# A minibinder for a bacterial isochorismatase hydrolase

The target is a bacterial isochorismatase hydrolase, or possibly one domain of it. The site mixes short helical stretches with loops and offers charged, aromatic and aliphatic side chains.

Target sequence: MLLDRERSILLVIDVQERLAPAIHEGPAVVATIRKLLSAAAELAVPVLATEQYSKGLGHTIEPVAELLQEGAVIEKINFSAAREPLFLERARRLDRSQIVVTGTETHVCVLQTTLVLAELGFDCFLVADAVGSRAPVNRDLAVERMRARGVQIVTAEMVMFEWLGRADTAAFKKVLPLIR

Starting binder, a helical design of 65 residues: MTEEEEVEALVDEAAVERAARQFAYLLDAGNQDLSPEEREAILEEFREDVREAQREEIRRALRAR

Modelled complex:
């Protein structure tokens, strides 16, 4: 299925002060997440973010946090955010079936959150250029594992074009620079 | 037996320790300069926070009976 901005939630998993610096090609992953956050703001796509035990791993890094709305961050202890009652309540209240997944680490919290959300009946889209792990092999194998379980693997450019749908709007003019 | 005694008896320490091992993996990845003492202090605080989250869940389940 194609992404629909009216059915989508953008999810940003654990892009934290004490994780992000260790991510392979982390600056490129962060830059891609920032583009998606900017597009989501222009297109009114709601955003949820998670932090794994921020007492030990720090908060969401400033380049990402500055693009989040107040209250968007949900603290978690479970690797799978989908096992946190507050996260699931917030996701369900948005009444949107499509989850666009970004963040770190692809083979830990991203994988476990995405697979549980898919099992719960959400249509999950993993943004391959907006996820990362410390070791590329872990990222790559986690992507393949999610694809084998019915998760749709996309790029940020696919997400933004599918959310736009048409090249005829003021929104398109604002989002197009993010794609380039 | 009091409610709190029942809650404490239901805490799953094996699950607490499994969670701590998984978290230690993430902690070590981002915190190369932690002393052994600092690392263990963070892990023990994490274990206690996991126990308390379990206790809250257990209390909620018992009160819904």

Every structure and outcome here is a computed prediction, and none has been checked in the lab. Each step mutates the parent, meaning the best binder so far. The starting design cannot be placed reliably on the target.

## The binder's first two helices

Problem: What does E3L do in helix 1?

Solution: The predicted stability of the complex hardly moves, and the parent stays. Trading a charge for a hydrophobic side chain leaves the binding mode unresolved.

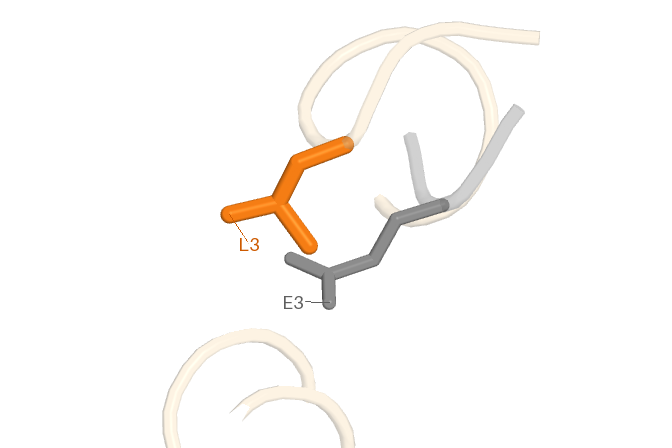
E3L has no target residue close enough to draw; in these close-ups, old side chains are gray, new ones orange and target residues blue. Each close-up shows one of several predicted models, with close polar atoms joined by dashes; the text follows the consensus of the predictions, so the two can differ.

Problem: How does G30A+N31K fare in helix 2?

Solution: It is predicted to leave stability about the same, so neither mutation is kept. Contacts do appear: Ala30 rests against the target's Arg18, while Lys31 forms a backbone-to-backbone hydrogen bond with Arg18 and meets the target's Pro21 and Ala22. They bring no clear gain.

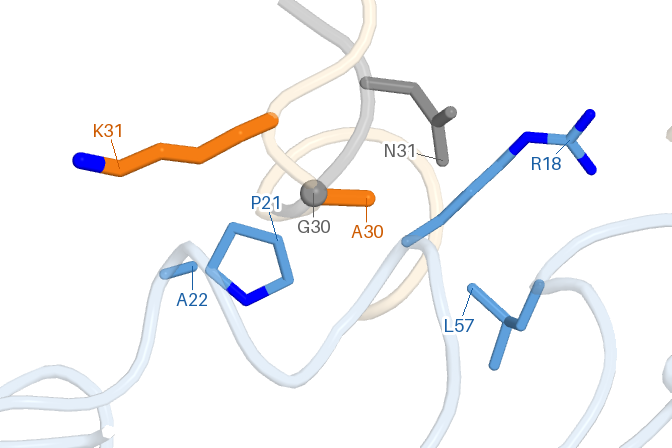
G30A+N31K, with the old binder overlaid on the new pose, beside the target's Arg18, Pro21, Ala22 and Leu57.

Problem: What follows from A29Q+F46V, in helices 2 and 3?

Solution: The pair is predicted to destabilize the complex and is dropped. One side chain becomes longer and polar and the other loses its ring, but without a dependable pose neither can be blamed.

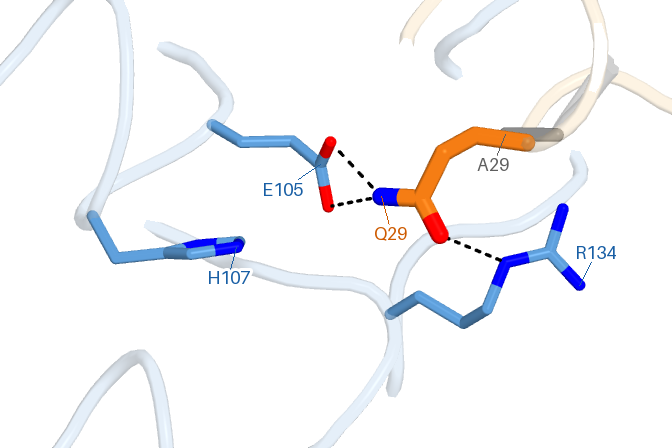
A29Q near the target's Glu105, His107 and Arg134.

Problem: And L26V+G30F, both in helix 2?

Solution: No real change in stability is predicted, and the parent remains. Shrinking one side chain and adding a ring a turn away still leaves the binder's placement uncertain.

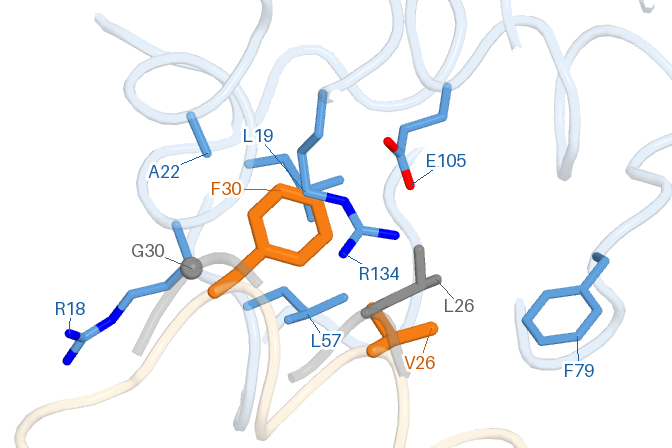
L26V+G30F among target residues including Arg18, Leu19, Leu57 and Phe79.

## Helix 3 and its neighbor

Problem: What is the effect of F46Y, which adds a hydroxyl in helix 3?

Solution: The mutation is predicted to be roughly neutral and is not kept. Tyr46 lies against the target's Tyr53 and Ile77, with a backbone hydrogen bond to the former and a hydrogen bond to the backbone of the latter. The ring seems to fit, though with no net benefit.

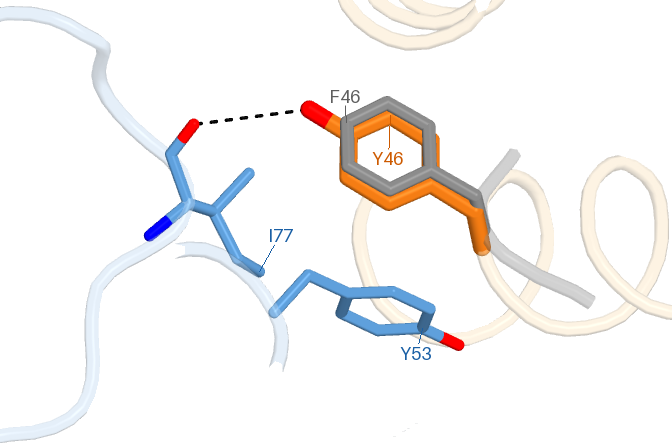
F46Y beside the target's Tyr53 and Ile77.

Problem: How about N31Q+D49M, in helices 2 and 3?

Solution: A less stable complex is predicted, so the parent stands. The pair lengthens an amide and removes a negative charge, and no trustworthy pose shows which matters.

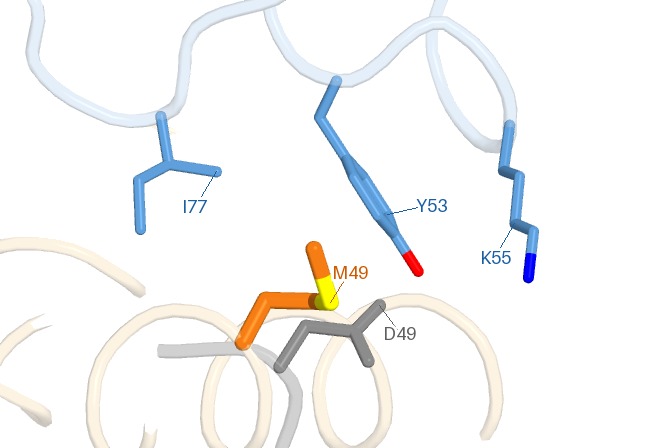
D49M near the target's Tyr53, Lys55 and Ile77.

Problem: What does D49Y do alone?

Solution: It is predicted to destabilize the complex and is discarded. The pose stays unresolved, but both replacements of the binder's Asp49 remove a carboxylate, which hints that the charge is useful.

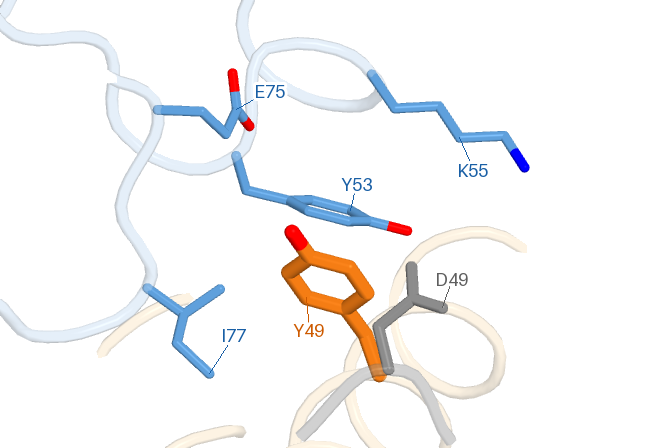
D49Y near the target's Tyr53, Lys55, Glu75 and Ile77.

Problem: What comes of Q22P+F46H, in helices 2 and 3?

Solution: Predicted stability falls, and both are rejected. Proline can disrupt a helix, and histidine is more polar than phenylalanine. Either could be responsible, and there are no reliable contacts to consult.

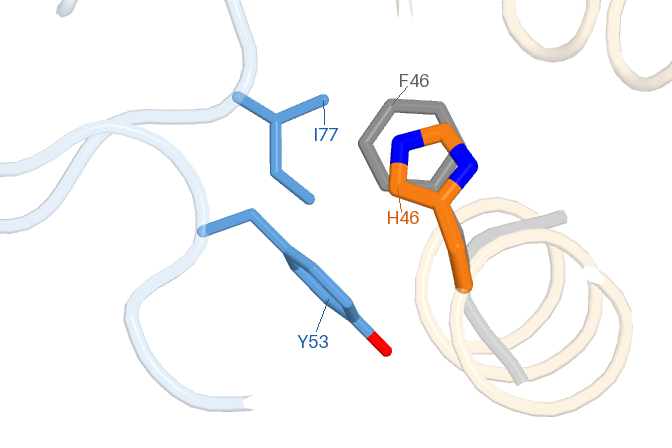
F46H beside the target's Tyr53 and Ile77.

Problem: Does trimming a carbon with I42V matter in helix 3?

Solution: The complex is predicted to be about as stable as before, and Ile42 stays. Valine only grazes the target's Gly56, so little may depend on the missing carbon.

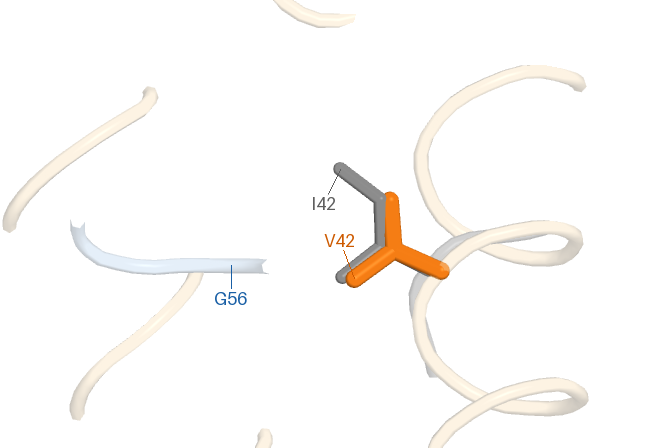
I42V next to the target's Gly56.

Problem: What about L34I+A53L, in the loop after helix 2 and in helix 3?

Solution: This pair is predicted to stabilize the complex and becomes the new parent. The binder now has a defined pose, in which its Ile34 brushes the target's Arg18 and its Leu53 brushes the target's Ile77. Such light contacts do not explain the gain, and neither mutation can take sole credit.

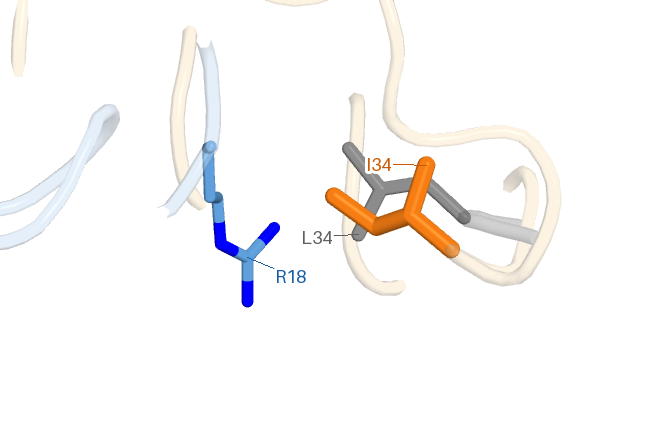
L34I beside the target's Arg18.

## Helix 2 along the target surface

Problem: How does helix 2 respond to F23Y+N31R?

Solution: The mutations are predicted to destabilize the complex and are left behind. In the parent, Phe23 sits against the target's Tyr53, Gly56 and Leu57, and Asn31 against its Arg18. The variant loses that defined pose, perhaps by burying a hydroxyl or by bringing two arginines together.

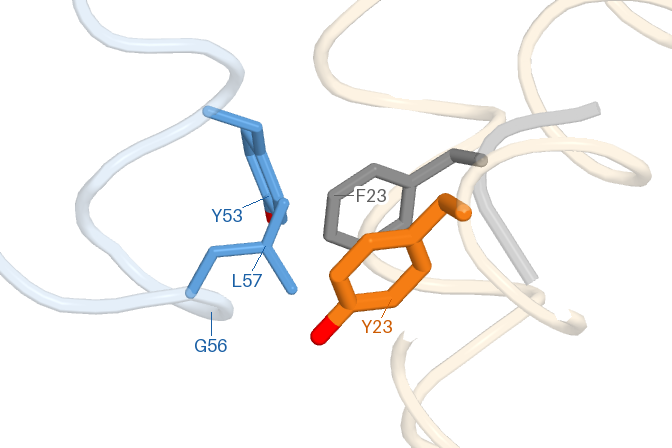
F23Y with the target's Tyr53, Gly56 and Leu57.

Problem: What happens with A29Y+V50I, which enlarges side chains in helices 2 and 3?

Solution: Destabilization is predicted, and the parent is retained. Its Ala29 touches the target's Arg134 and its Val50 the target's Ile77, whereas the variant cannot be placed reliably. Crowding at either spot is plausible.

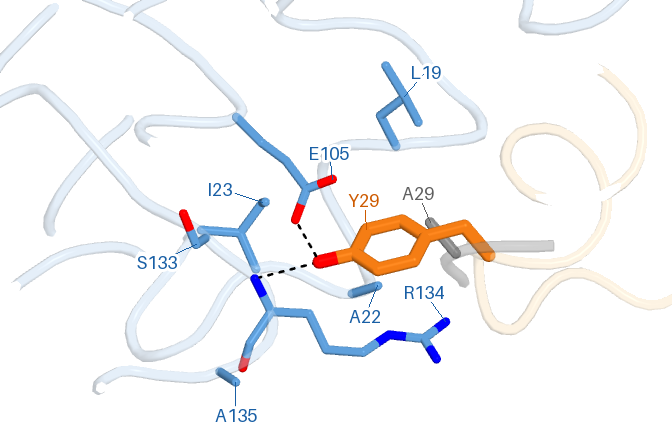
A29Y among target residues including Leu19, Glu105 and Arg134.

Problem: What does D33M do at the end of helix 2?

Solution: It is predicted to stabilize the complex greatly, and it is carried forward. Asp33 has no lasting target contact, but Met33 lies along the target's Arg18. Elsewhere, the binder's Phe23 reaches the target's Gln52, its Leu27 reaches Gly56, and its Tyr25 gains a backbone hydrogen bond to Arg134. Methionine probably suits the hydrocarbon stem of arginine and helps seat the whole helix.

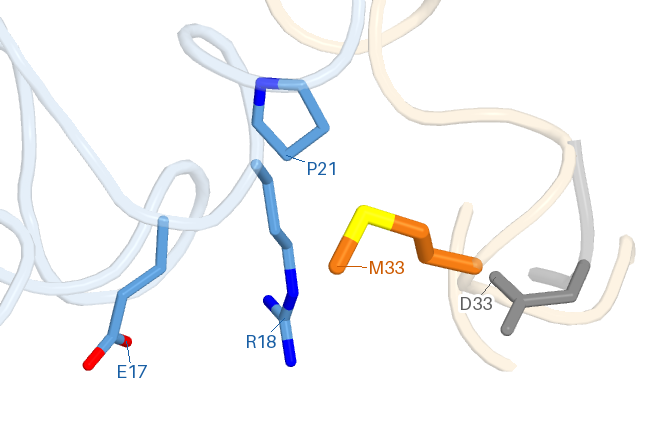
D33M near the target's Glu17, Arg18 and Pro21.

Problem: What is the result of D12S+G30A, in an early loop and helix 2?

Solution: The complex is predicted to be more stable, and both mutations join the parent. Binder position 12 makes no persistent target contact before or after. Gly30's backbone hydrogen bond with the target's Arg18 gives way to packing by Ala30. The binder's Met33 adds the target's Pro21, while its Leu27 leaves Gly56 and Leu57. Alanine may steady the helix, but G30A is never tested alone, and its earlier pairing with N31K is neutral.

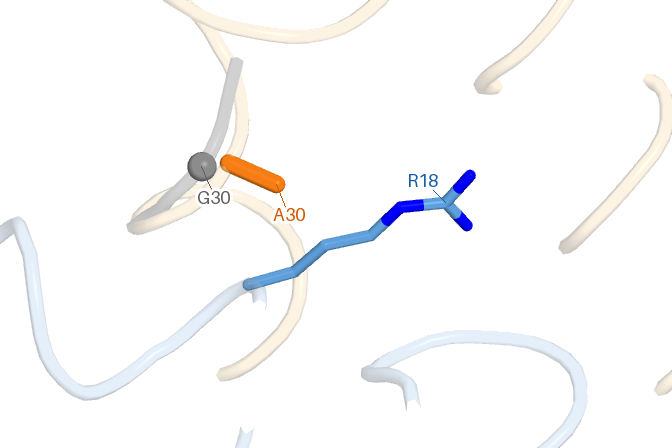
G30A beside the target's Arg18.

Problem: How does F23L+A29G, which shrinks two helix 2 side chains, turn out?

Solution: It is predicted to destabilize the complex and is not adopted. Leu23 keeps the target's Tyr53 and Leu57 but loses Gln52 and Gly56. Where Ala29 nestles against the target's Leu19 and Arg134, Gly29 only skims Arg18, Ala22 and Arg134. The binder's Leu27 regains Leu57, but its Glu45 loses a backbone hydrogen bond to Tyr53. Looser packing at either position could account for the loss.

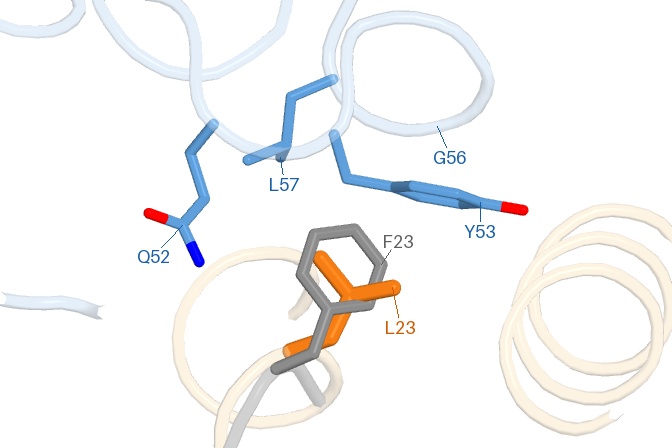
F23L with the target's Gln52, Tyr53, Gly56 and Leu57.

## What this target wants

The best design carries D12S+G30A+D33M+L34I+A53L. It is predicted to form a far more stable complex than the start, with a confidently modelled interface.

Final sequence: MTEEEEVEALVSEAAVERAARQFAYLLDAANQMISPEEREAILEEFREDVRELQREEIRRALRAR

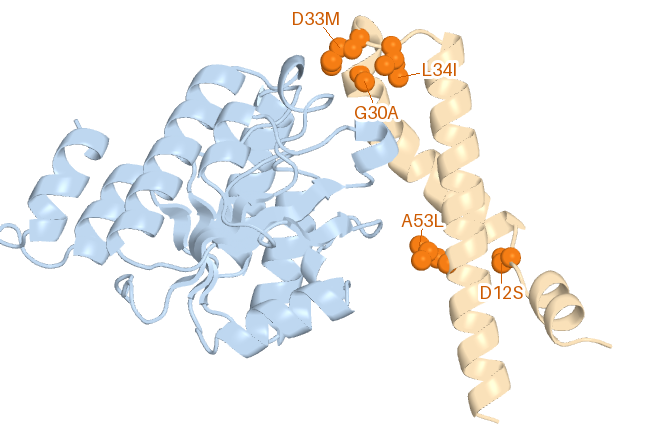
The whole final complex, with the target in pale blue, the binder in pale orange and side chains that differ from the start as orange spheres.

The predictions favor a largely hydrophobic face on the binder's helix 2. Its Phe23 and Leu26 cover the target's Gln52 and Leu57, with Leu26 and Gln22 also meeting Phe79. Its Tyr25 hydrogen-bonds to the target's His107 and Arg134, and small Ala29 fits against Leu19 and Arg134. The binder's Ala30, Met33 and Ile34 gather around the target's Arg18, and methionine at 33 is the best-supported single choice.

On helix 3, the models favor a ring at position 46, phenylalanine or tyrosine, against the target's Tyr53 and Ile77. Acidic side chains at 45 and 49 form salt bridges with the target's Lys55, and the binder's Asp49 also hydrogen-bonds to Tyr53. Isoleucine or valine at 42 lies beside the target's Gly56.

The predictions argue against aspartate at binder position 33 and against giving up the carboxylate at 49. They also caution against replacing the binder's Phe23, resizing its Ala29, or putting valine or histidine at 46, although those warnings all rest on paired mutations.